Client: This site on a Crp/Fnr family transcriptional regulator from Alphaproteobacteria mixes acidic and basic side chains with oily patches. How can a nanobody satisfy them all?

Target: MIANALTGKLSLLVDLEKSEKEILDGFCQENGFLLKGQSLTSYDTDCDEVVLLLEGWACRYKILNDGRRQITSFILPGDLSGVRACLFGVSDYETEALTDCKIARINGSDIVNLYIEHPRLAAAITWGSAREEAMLTERVVSLGRRNAKERIAHLFLELHWRLEAVGVTERMAYELPITQEMIADCLGLSIVHVNRTLQSMRKDKLLEYRNGYVILHDSKKLKRLCSFDSEHLEGELHPEFENLSE

Starting nanobody: QVQLQESGGGLVQAGGSLRLSCAASGHVRRIRDTGWFRQAPGKEREFVGAIRRVDGITSYADSVKDRFTISRDNAKNTVYLEMNNLKPEDTAVYYCAAQKLGSDGEFTPDDYDYWGQGTQVTVSS

Structure prediction before any mutation:
């Protein structure tokens, strides 16, 4: 039986006890549905909710005054949106469903209580935020130092790792239900440049992207090409937390 | 750093059954799958089967399909290989191995990051 994606994601960091899994299962109760294009948040207020993505794809983005869009991150099954706003009262970036999405809306008070009552789970959720920061750091490296082919390779490898960790890949293939425009907005490239680069990578038998699917044909070469290292996606809980029995 | 320890090997008559265990310790949360390879004298290691940690999906080599079953006990961080209807050609040293997340997903020895020391299985005719 496949555990829910949040439990799967947090299990990368910590051996979750039965009681902790039950708490997470309670958070994973589907109570919302978003059509493609809708925001994950219902209101532009101080956060009373945290949103867990259960199925589908979403993104965080910013639109500049002249209409240019930067997609800063993709939100995948198991990811939480709104934790920072809930805990610290800060505004988050805009969000948008890229496919139809199933979600769980979680009361902010339940998240605060989790931080108070369950330090191992709190550490795991905090690790999720630290991982998002690390991925943004790698994005800065890509935008500043990688060429178009390297940027696409790094993004597609990173997505594969994240999806594999929650069991939604077919070996070296996965669904990528986004447009080349969204890839361009994520990687700071023109649509034309993305298209040409993907065609070149297909001809070189490195990867292909078609019909909403990615196939990584030569992952070793792709990793060398873009200097991919999954270390920023991994973590280990401080041993003091392993001594807490529940 | 993951450490793997096999147990359960031995001598068995053809047609018999044997159960191998692989206990994992260390950074077990990094494991993508745990699997079994075997090596007969003078031959290369060959894939036997694997179980994916995240969802328990199993894969088997054609030569052992329907005779071997892989299962797990996540509470003990242990993976089992149940071998039924054993044949003399199943005689080999059996190795437990694990791939970490982010590997290439191939079932070849070069793609496995962690290895046990092996346990001998001998099937007499």

Consultant: It has to balance charge pairing and hydrogen bonding against the cost of stripping water from polar groups. Every structure and binding effect I describe is computed, and none is measured. Numbering runs sequentially along each chain, not by an antibody scheme.

At the start, the nanobody's CDR1 arginines pair with the target's Asp15, Glu164 and Glu234. CDR2 rests against the target's Val166 and Gly167, while CDR3 runs from its Trp161 to its Arg171, Lys220 and Lys223.

Client: What does histidine in place of Arg52, in CDR2, do?

Consultant: It is predicted to diminish binding. The arginine only grazes the target's Gly167 and Thr169, so its contacts explain little, and the mutant cannot be placed reliably. The starting design remains the current lead.

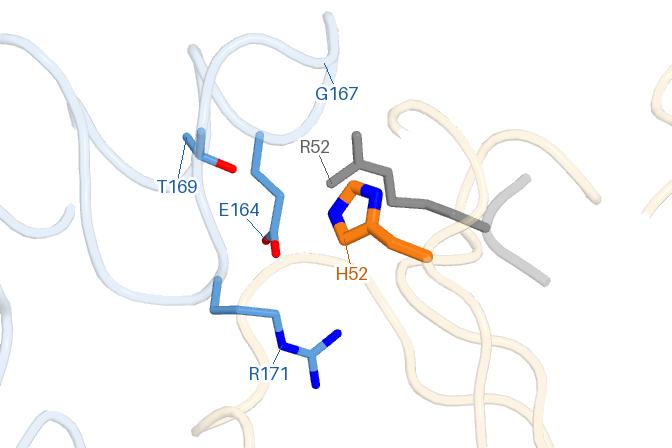
Histidine in place of Arg52 near the target's Gly167 and Thr169, with the old side chain gray, the new one orange and target residues blue. In every panel, a dashed line is a polar contact in that particular model; the text counts only contacts that most of the models share.

Client: And glutamate in place of Asp111, in CDR3?

Consultant: Computed binding goes down, so aspartate stays. It forms a salt bridge with the target's Lys220. Glutamate keeps the charge and its extra length may fit poorly, but the mutant's position is too uncertain to tell.

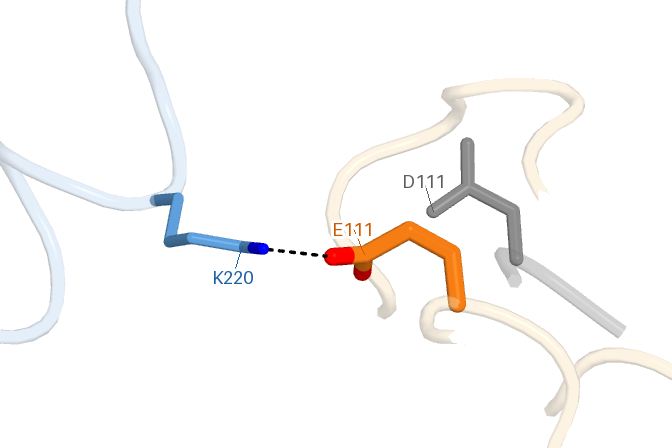
Glutamate in place of Asp111, with the target's Lys220.

Client: How about tryptophan in place of Arg32, in CDR1, with methionine in place of Leu101, in CDR3?

Consultant: That mutant is predicted to bind more weakly and is set aside. Arg32 pairs with the target's Glu164, and Leu101 lies against the target's Trp161, Glu164 and Ala165. No dependable arrangement emerges for the new residues, and either could be responsible.

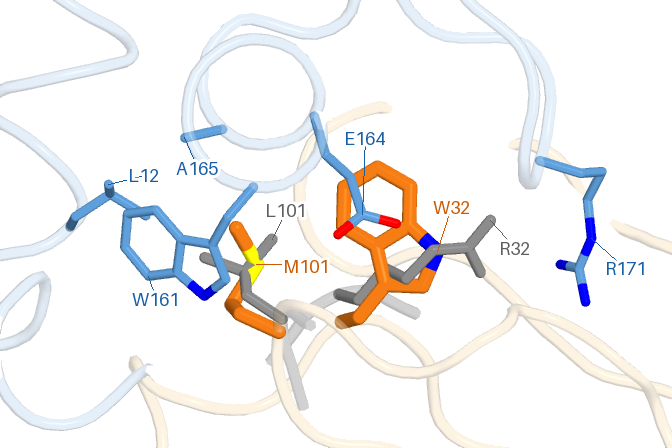
Tryptophan in place of Arg32 and methionine in place of Leu101, near the target's Trp161, Glu164 and Ala165.

Client: What about methionine in place of Arg30 and leucine in place of Arg32, both in CDR1?

Consultant: The pair is predicted to improve binding and becomes the current lead. The salt bridges to the target's Glu234 and Glu164 disappear. Instead, methionine nestles against the target's Leu12, Trp161, Glu234 and Gly235, while leucine keeps touching its Glu164. Covering nonpolar surface may be worth more here than those charge pairs, though neither replacement can take the credit alone.

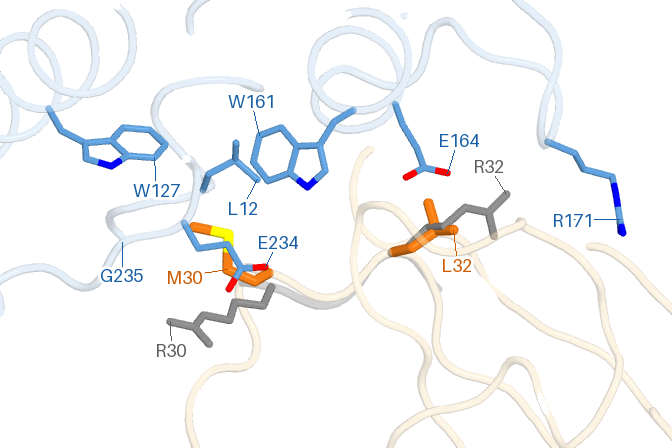
Methionine in place of Arg30 and leucine in place of Arg32, with the target's Leu12, Trp161, Glu164 and Glu234.

Client: What happens with lysine in place of Arg29, in the same loop?

Consultant: Computed binding is essentially unchanged, and arginine is kept. Both residues lie along the target's Leu12, Leu13 and Val14 and pair with its Asp15. Lysine gives up a hydrogen bond to the target's Leu13 backbone and a salt bridge to its Glu242, which suggests those are dispensable.

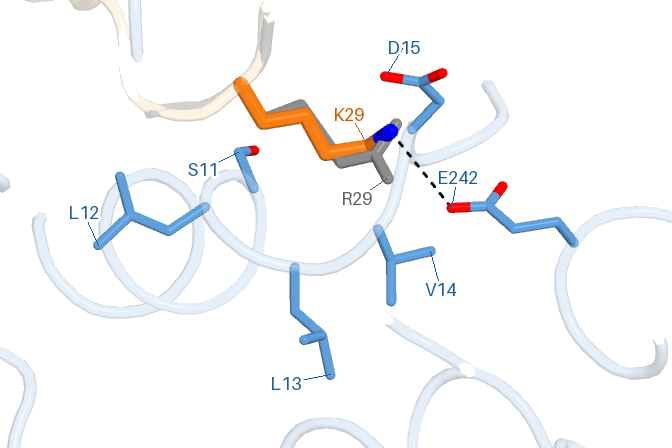
Lysine in place of Arg29, with the target's Leu13, Asp15 and Glu242.

Client: And lysine in place of Arg29 together with proline in place of Gly102, in CDR3?

Consultant: The modelled interaction gets much weaker, so the current lead stands. The backbone of Gly102 hydrogen-bonds to the target's Glu164 and Lys223, whereas the mutant has no trustworthy placement. Since lysine alone is neutral, proline is the likely cause: it lacks a backbone NH and restricts how the loop bends.

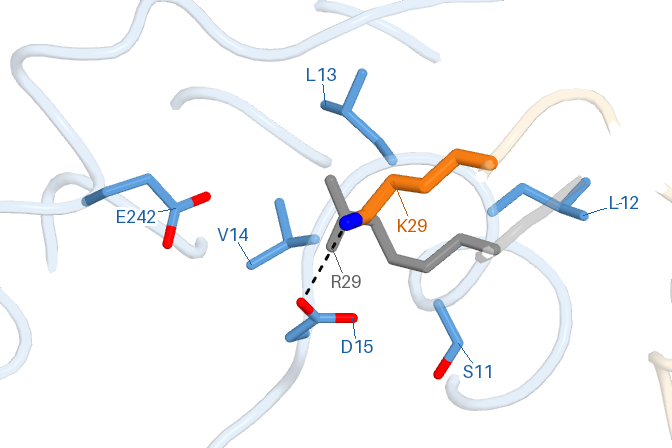
Lysine in place of Arg29 in this double mutant, near the target's Leu12, Leu13 and Asp15.

Client: Take tryptophan in place of Asp104 with isoleucine in place of Gly105, both in CDR3.

Consultant: Together they are predicted to impair binding, and neither is kept. Asp104 hydrogen-bonds to the target's Ser219 and touches its Met172; tryptophan loses that bond and only skims the target's His160, Glu164 and Met172. Isoleucine preserves the glycine's backbone bond to the target's Arg171. The added bulk seems to find little to grip.

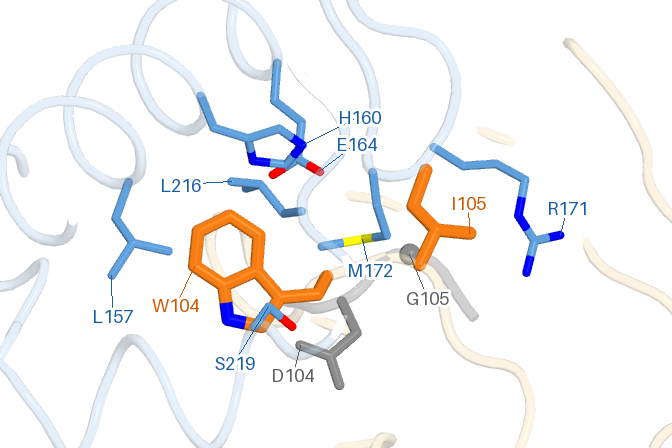
Tryptophan in place of Asp104 and isoleucine in place of Gly105, near the target's His160, Arg171, Met172 and Ser219.

Client: What does tyrosine in place of Glu106, also in CDR3, do?

Consultant: It is predicted to boost binding greatly, and this mutant becomes the current lead. The glutamate hardly reaches the target's Arg171 by this stage. Tyrosine lies against the target's Arg171 and Met172 and hydrogen-bonds to its Glu164, so a ring with a polar tip appears to suit this spot. The nanobody's Ser103 and Asp55 also gain backbone bonds to the target's Glu164 and Met1, respectively, although Asp111 loses its salt bridge.

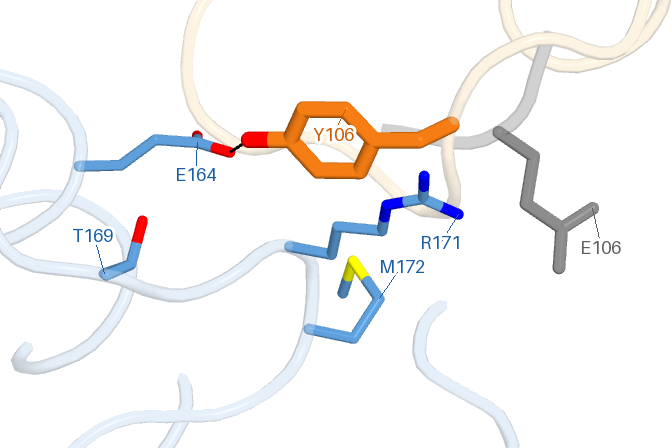
Tyrosine in place of Glu106, with the target's Glu164, Arg171 and Met172.

Client: How about leucine in place of Val54, in CDR2, with asparagine in place of Ser103, in CDR3?

Consultant: Computed binding goes down sharply, and both are dropped. Valine touches the target's Ile2 and Val166, but leucine keeps only Val166. Serine bonds to the target's Glu164 through backbone and side chain, while asparagine merely brushes it. Either position may need the smaller residue.

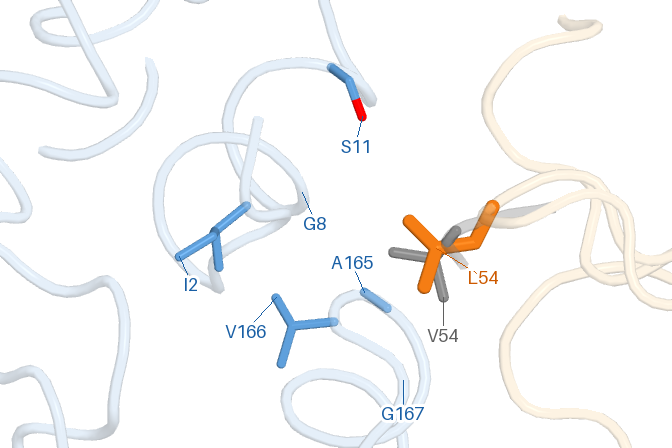
Leucine in place of Val54, near the target's Ile2 and Val166.

Client: And histidine in place of Leu32?

Consultant: This mutant is predicted to bind much more weakly, so leucine stays. Histidine keeps the contact with the target's Glu164 and adds a hydrogen bond to it. However, the nanobody's Ser103 loses its backbone bond to that glutamate, and Asp55 lets go of the target's Met1. The new bond may come at the expense of a better arrangement.

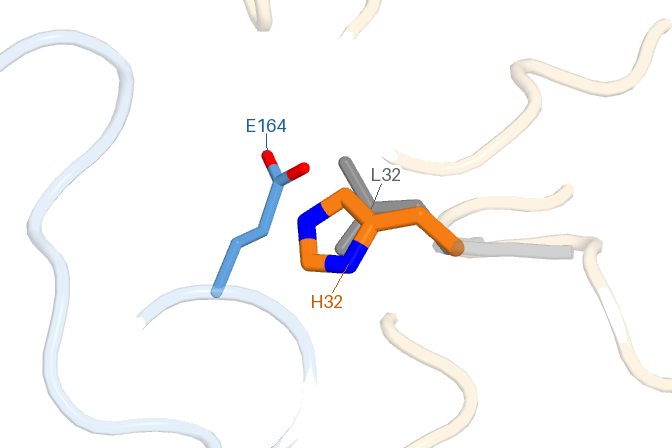
Histidine in place of Leu32, with the target's Glu164.

Client: What about asparagine in place of Tyr106?

Consultant: The modelled interaction gets weaker, and tyrosine is retained. Asparagine scarcely touches the target's Arg171 and misses its Glu164 and Met172, probably because it is too short. The nanobody's Ser103 also loses its bonds to that glutamate.

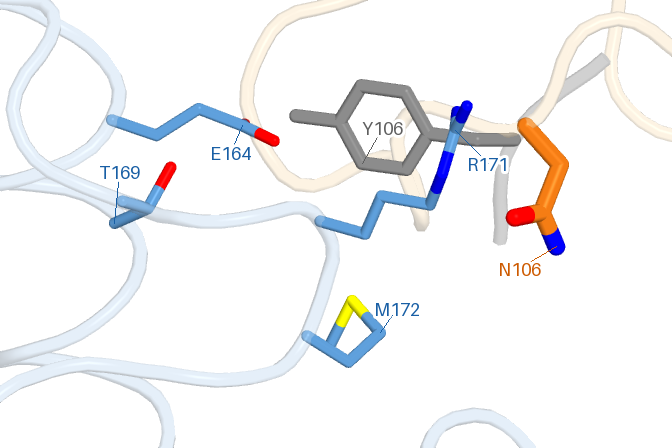
Asparagine in place of Tyr106, near the target's Glu164, Arg171 and Met172.

Client: And phenylalanine in place of Tyr106?

Consultant: It is predicted to diminish binding, leaving the current lead as it is. The ring still rests on the target's Arg171, but the bond to its Glu164 and the contact with its Met172 vanish, as do the bonds from the nanobody's Ser103. Only the hydroxyl is removed, so that group probably anchors the ring and steadies the loop.

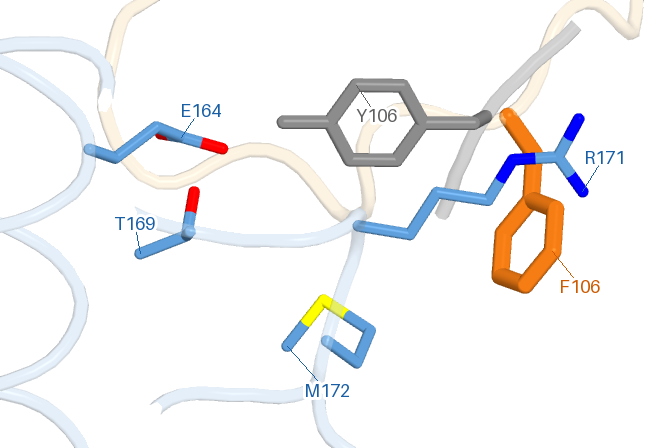
Phenylalanine in place of Tyr106, near the target's Glu164, Arg171 and Met172.

Client: What does arginine in place of Leu101 do?

Consultant: It is predicted to impair binding severely and is not kept. Like leucine, it touches the target's Trp161 and Ala165, and it adds a salt bridge to the target's Glu164 and a bond to its Trp161 backbone. Those contacts alone don't explain the outcome. Burying a charge beside nonpolar residues may be costly, and the nanobody's Ser103 again loses its backbone bond.

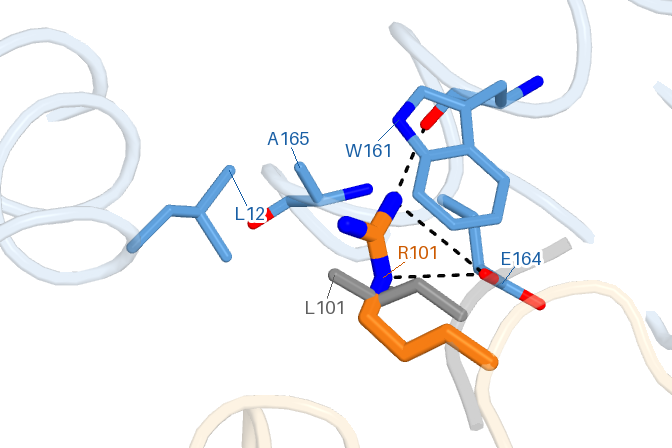
Arginine in place of Leu101, with the target's Trp161, Glu164 and Ala165.

Client: Suppose arginine goes back in place of both Met30 and Leu32?

Consultant: Computed binding goes down steeply, so the current lead holds. Methionine covers the target's Leu12 and Trp161 and leucine touches its Glu164, but with the arginines the complex cannot be modelled with confidence. The uncharged pair evidently still matters with Tyr106 present.

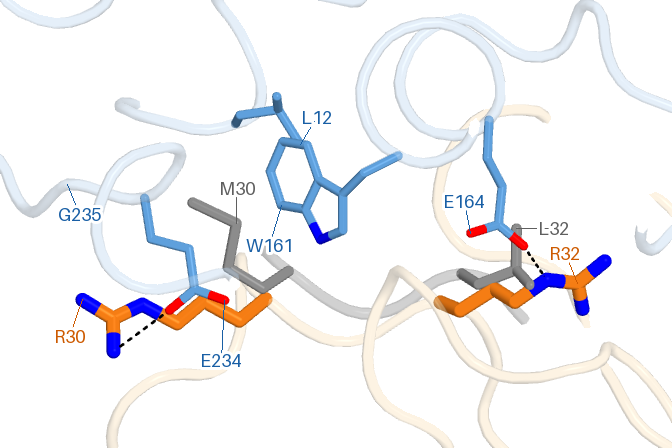
Arginine in place of Met30 and Leu32, near the target's Leu12, Trp161, Glu164 and Glu234.

Client: How about leucine in place of Gly102 with isoleucine in place of Ser103?

Consultant: The mutant is predicted to bind far more weakly and is discarded. Both original residues hydrogen-bond to the target's Glu164, and glycine also to its Lys223. The mutant's placement is unresolved, but bulky nonpolar side chains could crowd this stretch, and isoleucine lacks serine's hydroxyl.

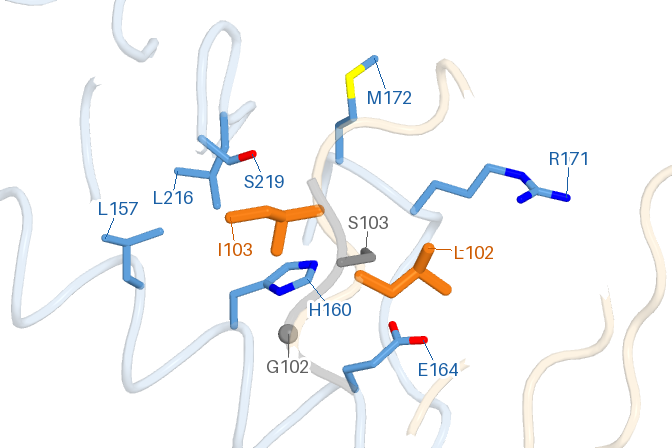
Leucine in place of Gly102 and isoleucine in place of Ser103, near the target's His160, Glu164 and Met172.

Client: And asparagine in place of Asp104?

Consultant: The modelled interaction gets much weaker, so aspartate stays. In the current lead it hydrogen-bonds to the target's Ser219, touches its Lys220 and forms a salt bridge with its Lys223. Asparagine gives these up and rests on the target's Met172. The two residues are similar in size, which points to the negative charge.

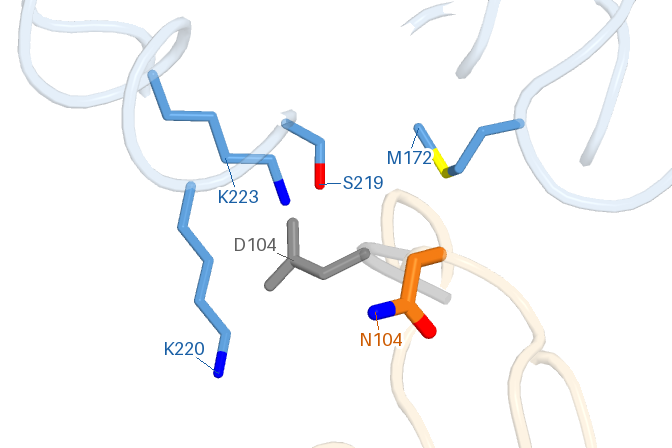
Asparagine in place of Asp104, with the target's Met172, Ser219, Lys220 and Lys223.

Client: What about tyrosine in place of Gly102 with glutamate in place of Asp110, both in CDR3?

Consultant: The pair is predicted to diminish binding heavily and is not adopted. No reliable model of this complex emerges. Asp110 only grazes the target's Lys220, whereas the Gly102 backbone bonds to the target's Glu164 and Lys223. I suspect the tyrosine, though its effect isn't isolated.

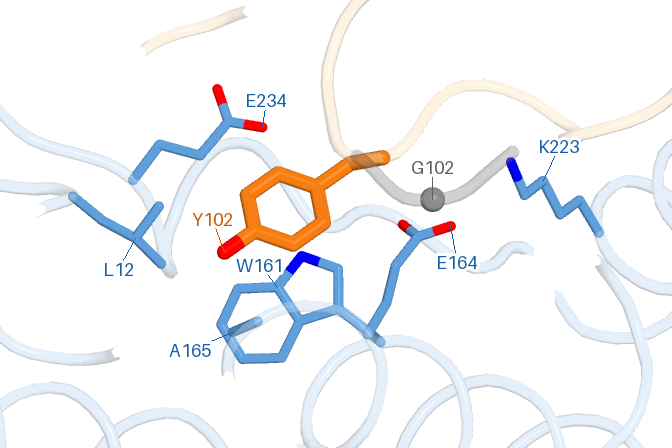
Tyrosine in place of Gly102, near the target's Trp161, Glu164 and Lys223.

Client: Which design comes out best overall?

Consultant: The one with methionine in place of Arg30, leucine in place of Arg32 and tyrosine in place of Glu106. It is predicted to bind much more tightly than the starting nanobody, with moderate confidence in the modelled interface.

Final nanobody: QVQLQESGGGLVQAGGSLRLSCAASGHVRMILDTGWFRQAPGKEREFVGAIRRVDGITSYADSVKDRFTISRDNAKNTVYLEMNNLKPEDTAVYYCAAQKLGSDGYFTPDDYDYWGQGTQVTVSS

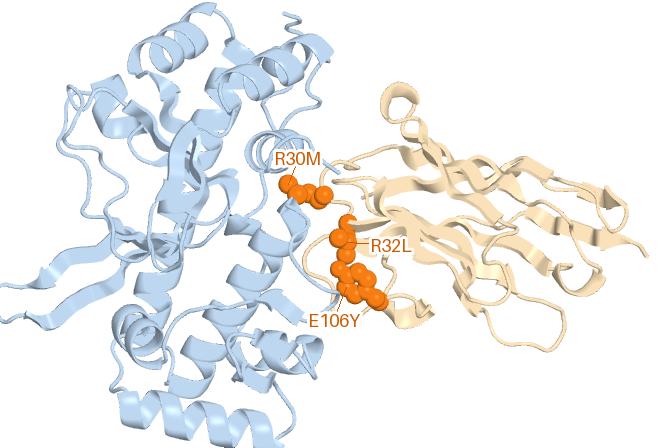
The final complex, with the target pale blue, the nanobody pale orange and the side chains that differ from the start as orange spheres.

Client: So what does this target want from a binder?

Consultant: The predictions favor nonpolar side chains around the target's Leu12, Trp161 and Ala165, supplied by the nanobody's Met30 and Leu101, with Leu32 alongside. The target's Glu164 is a hub best served by uncharged hydrogen-bond donors: the Gly102 backbone, Ser103 and Tyr106, whose ring also covers the target's Arg171 and Met172. Charge is favored in particular places, with an acid at binder position 104 facing the target's Lys223, and arginine or lysine at 29 facing its Asp15. In CDR2, they favor keeping Arg52 and Val54.

They argue against arginines at binder positions 30 and 32 together, arginine at 101, histidine at 32, and removing the hydroxyl at 106 or the charge at 104. Enlarging residues 102 to 105 is also disfavored, although that evidence comes from paired replacements.